# Mutating a helical minibinder against the methyltransferase RsmD

This site poses a problem of mixed chemistry. Across its strands, helices and loops, greasy side chains lie among glutamates, lysines and histidines. A binder has to cover the nonpolar patches without burying polar groups that find no partner.

The target was the 16S rRNA (guanine(966)-N(2))-methyltransferase RsmD from a Rhodobiaceae bacterium, and the binder was a 63-residue miniprotein. All structures here were models, and every effect on binding was computed from them rather than measured.

Target sequence: MRVVSGKYSGKRLYSPKGRKTRPTTDRVKETLFNLLENSIKINFKDQNILDIFAGSGALGIESLSRGANFCTFVDNSHIAHTNILKNINSLKIESRCELIKTDILGIPKFIKNTLRKIDIVFADPPYKKINLIVKAIKVLSSKGWLKEKVYLVVESAKKEKLQNIEGFDLLVSREVGDSSISIYLSQ

Starting binder: MLSPLEQAYRIARKALEAQGLKPYLFYIVRNKVSKAVAKEHGIDADELMQKVQQKLYDKLSEE

The predicted pose of the binder on its target:
């Protein structure tokens, strides 16, 4: 997988060791970011990113490449943590990242005087964990992570539907291959 | 006596404060200090890192 656009365009990203996983494809990533920039009209400059279920960190890193200010990566997997570290070190972007190894429902309270609240949340939950997104958003809100206006970007398998999220409006939904991309904005 | 958690937290917190609590240093300092303290006490470094992370965030969010 490669960074598609921006400062790190064309740079290779490490994938999970020795195996093909079901990572976000370059095509899905291109479609997702085209929707954000051209349909939704997001400018990544000065945006703060939270990549939950981060895996390799591909979505958060793409955002940084397109000008995002900072990215917090959250994943409870040791393998994911190792891959994110390798990618961050390879791109020399440590100063623009924070990594939190935790179950998202156990995320710590936000540090308001040191961190900046989140503008965009990427959520790419594994297999049958679509309902975890709803729980995660409630926890993130209650613990002070989210701006009043926050985008939620969900990538899921095509046959998994996440239709309504309390407190959010669905702005756009698009199918790409076996994936579905849905973008929400907080009410 | 200070537990390994309290020892690692205090060292990491002091180092981060000396650098102005810059967010990008949280990851580096927390992990380096926790690994050193875990080695000194013969305990699991990954578990200590997570506990130090949680305590650091909890304490800074109160302030």
């Amino acid at each position: 997988m490669r960074v598609v656009s921006g400062k790190y365009s064309g740079k290779r990203l490490y994938s999970p060791k020795g195996r093909k996983t079901r990572p976000t494809t370059d095509r899905v990533k291109e479609t997702l970011f085209n929707l954000l920039e051209n349909s939704i009209k997001i400018n990544f400059k000065d945006q703060n990113i939270l990549d939950i279920f981060a895996g390799s960190g591909a979505l958060g890193i793409e955002s940084l490449s397109r000008g995002a200010n900072f990215c917090t990566f959250v994943d409870n997997s040791h393998i994911a943590h190792t891959n994110i570290l390798k990618n961050i070190n390879s791109l020399k972007i440590e100063s623009r990242c924070e990594l939190i190894k935790t179950d998202i429902l156990g995320i710590p309270k936000f540090i308001k005087n040191t961190l900046r609240k989140i503008d965009i949340v990427f959520a790419d939950p594994p297999y049958k964990k679509i309902n975890l997104i709803v729980k995660a958003i409630k926890v993130l809100s209650s613990k002070g992570w989210l701006k009043e206006k926050v985008y939620l970007v969900v990538e899921s398998a095509k046959k998994e539907k996440l239709q309504n999220i309390e407190g959010f409006d669905l702005l756009v939904s698009r199918e790409v291959g076996d994936s579905s991309i849905s973008i929400y904005l907080s009410q | 006596m200070l537990s390994p958690l309290e020892q690692a937290y205090r060292i990491a917190r002091k180092a981060l404060e000396a650098q102005g609590l810059k967010p990008y240093l949280f990851y580096i300092v927390r992990n380096k200090v926790s690994k050193a303290v875990a080695k000194e006490h013969g305990i699991d470094a990954d578990e200590l890192m997570q506990k130090v992370q949680q305590k650091l965030y909890d304490k800074l969010s109160e302030e």

The starting binder met the target mainly through its second and third helices. Each step was compared with the parent, meaning the best design up to that point.

## Step 1: L21Y and Q53M

With L21Y and Q53M, computed binding went down. The binder's loop residue Leu21 had only grazed target Thr114, while its Gln53, in helix 3, lay against target Ile100. Methionine might seem a natural partner for isoleucine, but the variant had no reliable binding pose, so its contacts could not explain the loss.

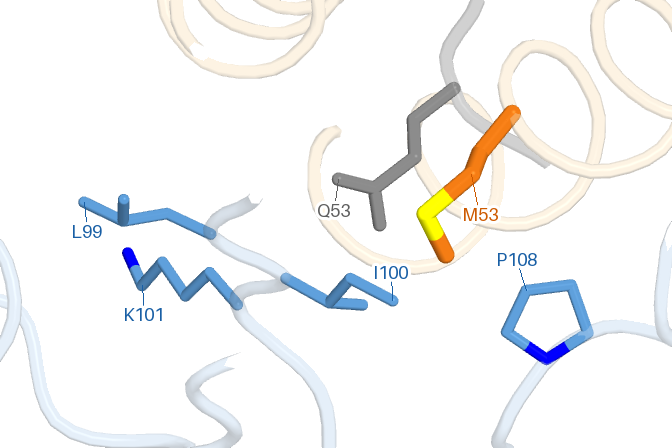
Q53M near target Leu99, Ile100, Lys101 and Pro108, with the old side chain gray, the new one orange and target residues blue. The close-ups each come from a single predicted structure, whose polar contacts are dashed; the text goes by what most predictions agree on, which may be fewer bonds.

## Step 2: P23S and Q53M

Pairing P23S with Q53M also lowered computed binding. Binder Pro23, in helix 2, had nestled against target Phe70, Thr114 and Leu115. Serine is more flexible and offers less nonpolar surface, but the placement was again uncertain, and Q53M could have been responsible.

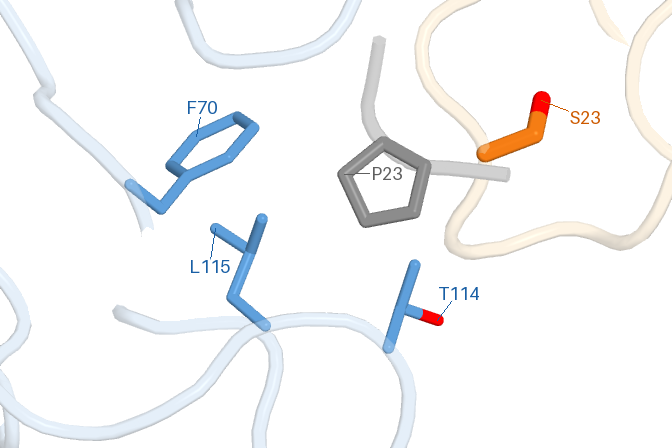
P23S, laid onto the parent's pose, with target Phe70, Thr114 and Leu115.

## Step 3: Y27N and Y57V

Computed binding fell after Y27N and Y57V. In helix 2, binder Tyr27 had covered target Leu85 and Leu99. In helix 3, binder Tyr57 had hydrogen-bonded to target Glu98 while lying against Ile100, Pro108, Ile111, Leu115 and Trp145. No dependable pose emerged, plausibly because the smaller residues could not fill the space of the rings.

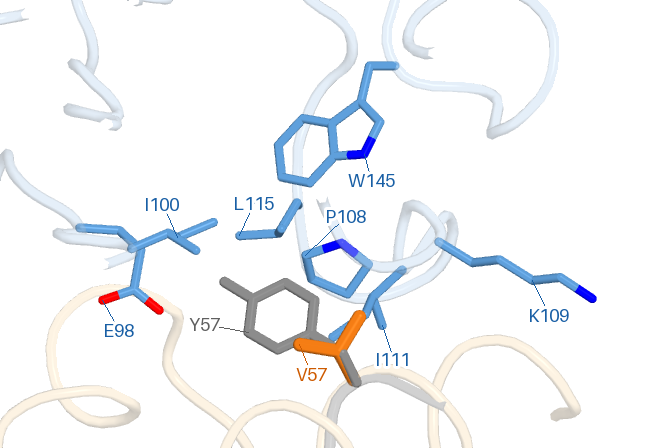
Y57V, laid onto the parent's pose, with target residues including Glu98, Ile100, Pro108 and Trp145.

## Step 4: Q53W and L60I

Q53W with L60I sent computed binding down. Binder Gln53 and Leu60, both in helix 3, had rested on target Ile100 and Ile111, respectively. Tryptophan adds bulk, and β-branched isoleucine suits a helix less well than leucine. Either could have mattered, but the variant's position was too uncertain to tell.

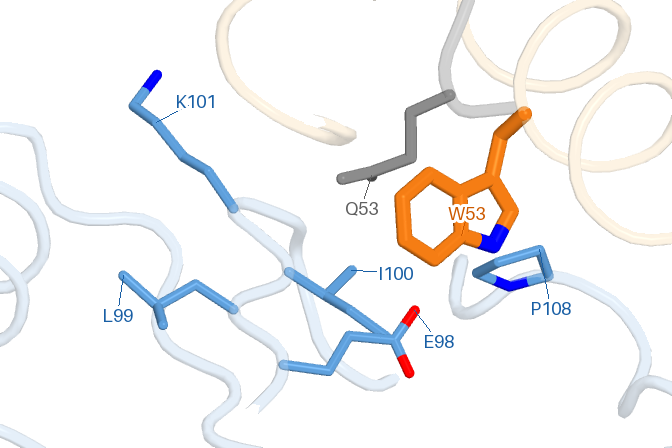
Q53W beside target Glu98, Leu99, Ile100, Lys101 and Pro108.

## Step 5: Y27S and Y57N

The combination of Y27S and Y57N reduced computed binding and left no convincing pose. Serine and asparagine can form hydrogen bonds, as tyrosine can, but lack its broad ring. Together with step 3, this suggested that the target's nonpolar patches needed covering by at least one of these binder tyrosines.

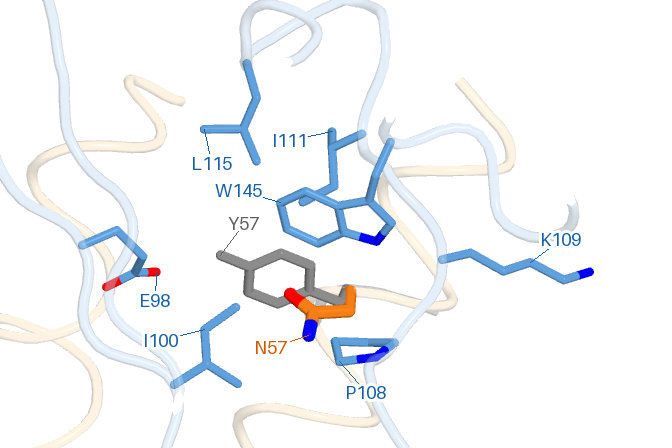
Y57N, laid onto the parent's pose, with target residues including Glu98, Ile100, Ile111 and Trp145.

## Step 6: Q50D and Q54E

Q50D and Q54E raised computed binding sharply. In helix 3, binder Gln50 had merely brushed target Lys101, whereas Asp50 formed a salt bridge with it. Binder Gln54 had skimmed target Gly106 and Pro108, and Glu54 made no lasting contact. The salt bridge was the visible gain, although added negative charge near the target's lysines may also have helped. Both mutations entered the parent.

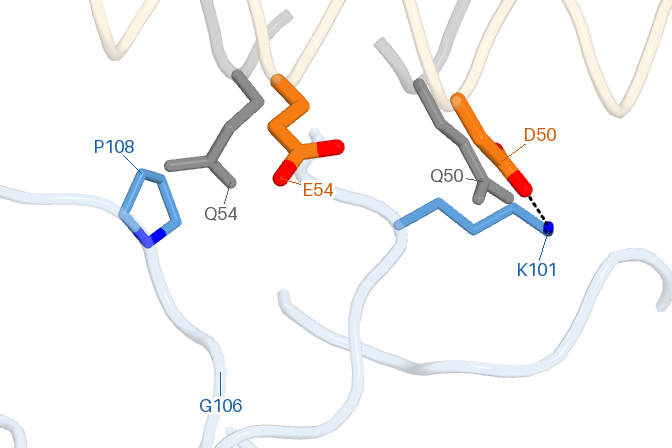
Q50D and Q54E with target Lys101, Gly106 and Pro108.

## Step 7: Y24F and S61D

Computed binding dropped steeply with Y24F and S61D. Binder Tyr24, in helix 2, had touched target Phe70, Glu94 and Ser95, and binder Ser61, at the end of helix 3, had touched target Lys109. An aspartate beside a lysine sounds attractive, but the variant had no trustworthy pose, and neither mutation could be singled out.

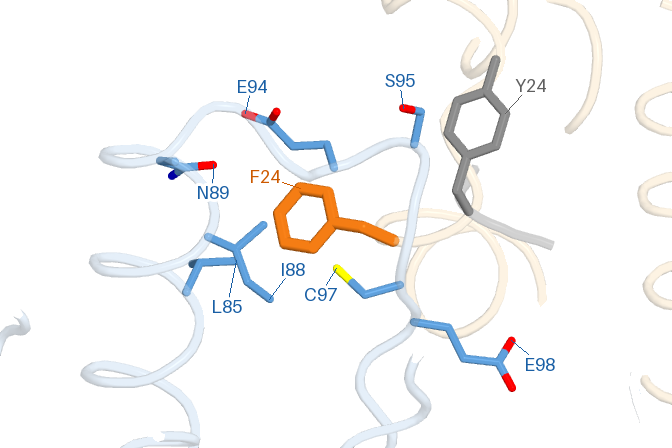
Y24F with target residues including Glu94, Ser95, Cys97 and Glu98.

## Step 8: R30V and S61G

R30V plus S61G produced a large rise in computed binding. Binder Arg30, in helix 2, had hydrogen-bonded to the backbone of target Leu99, while Val30 had no steady partner. Binder Gly61 gave up the serine's contact with target Lys109 and only grazed Ile111.

The gains came elsewhere. Binder Tyr27 and Met49 now leaned on target His78, and binder Asp46 hydrogen-bonded to it. Meanwhile, binder Pro23 left target Thr114, and binder Tyr24 left target Ser95. Trimming side chains may have let the helices settle toward His78. This variant became the parent.

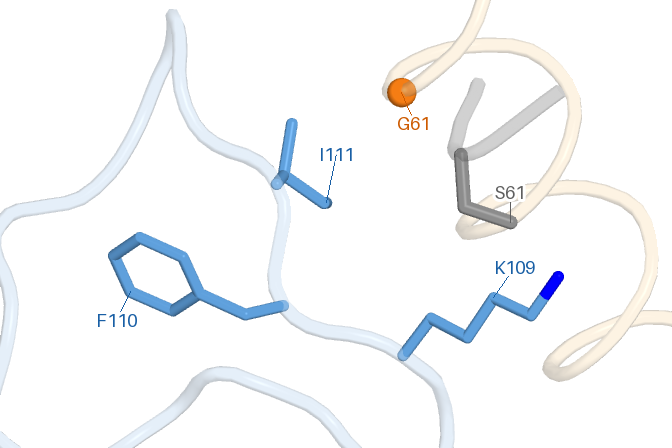
S61G near target Lys109, Phe110 and Ile111.

## Step 9: P23L and Y24W

After P23L and Y24W, computed binding went far down. In the parent, binder Pro23 sat against target Phe70 and Glu98. Binder Tyr24 touched target Glu94, and its backbone hydrogen-bonded to that of target Cys97. Larger residues may have crowded this close approach, though no reliable pose was available to confirm it.

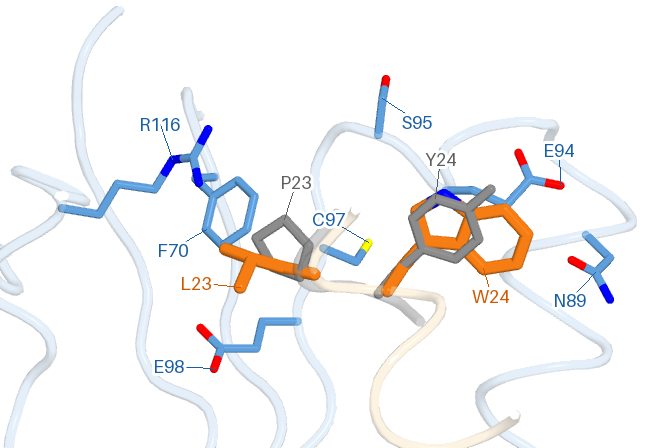
P23L and Y24W with target residues including Phe70, Glu94, Cys97 and Glu98.

## Step 10: P23Q and Y27Q

P23Q and Y27Q cut computed binding heavily. By now binder Tyr27 hydrogen-bonded to target His78 and lay against His78, His81, Leu85, Leu99 and Lys101. Glutamine would probably replace neither that aromatic surface nor the compact ring of binder Pro23 at target Phe70. The variant could not be placed with confidence.

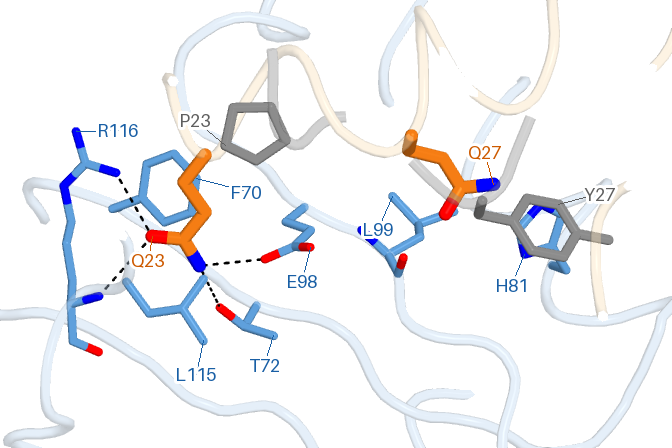
P23Q and Y27Q with target residues including Phe70, His81, Glu98 and Leu99.

## Step 11: F26L and I28L

With F26L and I28L, both in helix 2, computed binding declined. Binder Phe26 had lightly touched target Glu98 and Ile111, and Leu26 kept only the glancing contact with Glu98. Binder Ile28 had rested on target Leu85, but Leu28 found no steady contact. Both mutations kept the positions hydrophobic, so shape likely mattered.

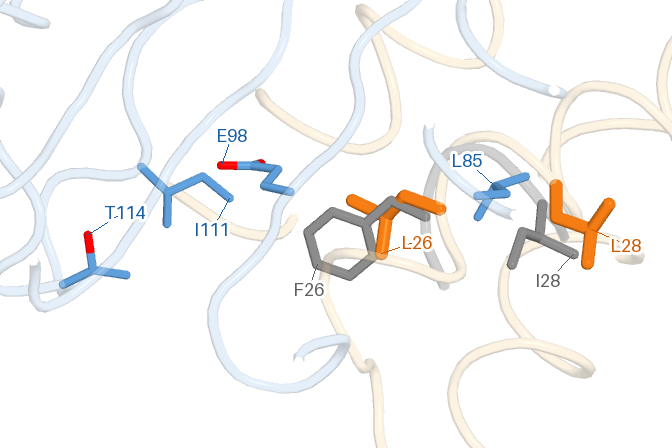
F26L and I28L with target Leu85, Glu98, Ile111 and Thr114.

## Step 12: Y57F and L60Y

Y57F together with L60Y brought a large fall in computed binding, with no settled pose. Phenylalanine lacks the hydroxyl that binder Tyr57 offered target Glu98, and tyrosine may have been too bulky where binder Leu60 had met target Ile111.

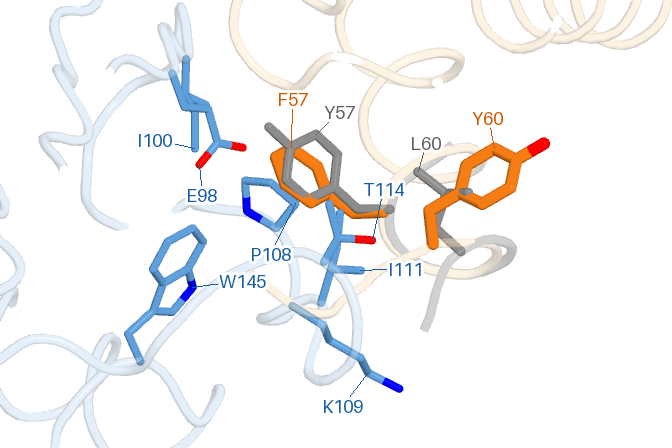
Y57F and L60Y, laid onto the parent's pose, with target residues including Glu98, Ile111 and Trp145.

## Step 13: N31W and Y57I

Computed binding plunged with N31W and Y57I. Binder Asn31, in helix 2, had just reached target His78, whereas Trp31 lay on target Leu85 and Asn89 in a shifted pose. Binder Ile57 held none of the tyrosine's contacts. The binder also lost its hold on target Phe70, Cys97 and Ile111, and the new tryptophan contacts evidently did not compensate.

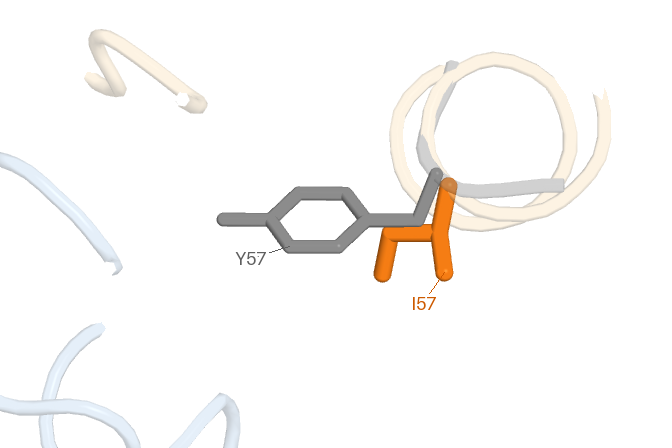
Y57I, with the parent laid onto the new pose and no target residue close enough to be drawn.

## Step 14: Y24F and D50Q

Y24F with D50Q moved computed binding up. Binder Phe24 preserved both the contact with target Glu94 and the backbone hydrogen bond to Cys97. The hydroxyl thus looked dispensable here, so the loss in step 7 may have reflected S61D or the earlier parent.

Binder Asp50 had been making only faint contact with target Lys101, and the restored Gln50 hydrogen-bonded to target Thr102. The preferred residue at this position apparently depended on how the helix sat. Both mutations were kept.

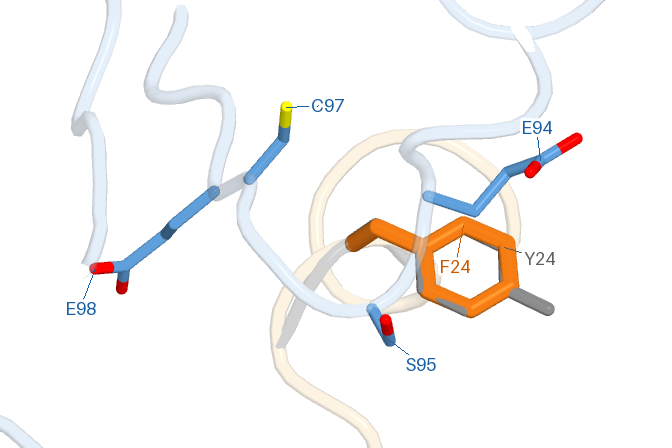
Y24F beside target Glu94, Ser95, Cys97 and Glu98.

## Step 15: F24S and Y57F

F24S and Y57F drove computed binding steeply down. Binder Ser24 touched target Ser95 instead of Glu94 and lost the backbone bond to Cys97. Binder Phe57 still covered target Ile100, Pro108 and Ile111, but lost Trp145 and Glu98, hydrogen bond included. Binder Tyr27 also stopped leaning on target His78, and binder Gln50 let go of target Thr102. The disruption spread well beyond the mutated positions.

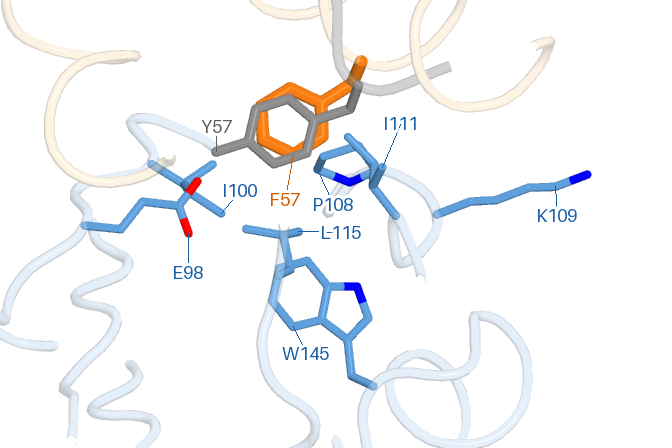
Y57F with target residues including Glu98, Ile100, Pro108, Ile111 and Trp145.

## What this target wants from a binder

The best design came from step 14 and differed from the start by Y24F, R30V, Q54E and S61G. Its computed binding was far higher, and its interface was modelled with confidence.

Final binder: MLSPLEQAYRIARKALEAQGLKPFLFYIVVNKVSKAVAKEHGIDADELMQKVQEKLYDKLGEE

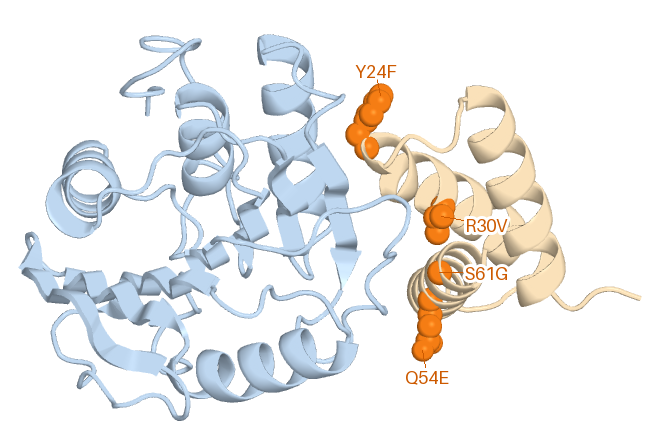
The whole final complex, with the target pale blue, the binder pale orange and side chains that differ from the start as orange spheres.

The predictions favored tyrosines at binder positions 27 and 57, each combining a broad ring with a hydrogen bond. Tyr27 covered target Leu85 and Leu99 and bonded to His78. Tyr57 covered target Ile100, Pro108, Ile111 and Trp145 and bonded to Glu98.

Around them, the models favored well-fitted nonpolar binder residues: Pro23 on target Phe70, Ile28 on Leu85, Met49 on Lys101 and Leu60 on Ile111. Phenylalanine or tyrosine at binder position 24 accompanied the backbone bond to target Cys97. Polar binder residues completed the interface, with Asp46 bonding to target His78, Gln50 to Thr102 and Gln53 to the Lys101 backbone. Small residues at binder positions 30 and 61 were favored as a pair.

The predictions argued against replacing Tyr27, Tyr57, Pro23 or Gln53 in the binder, and against tryptophan at positions 24, 31 and 53. Because every step carried two mutations, these preferences remain inferences from paired changes.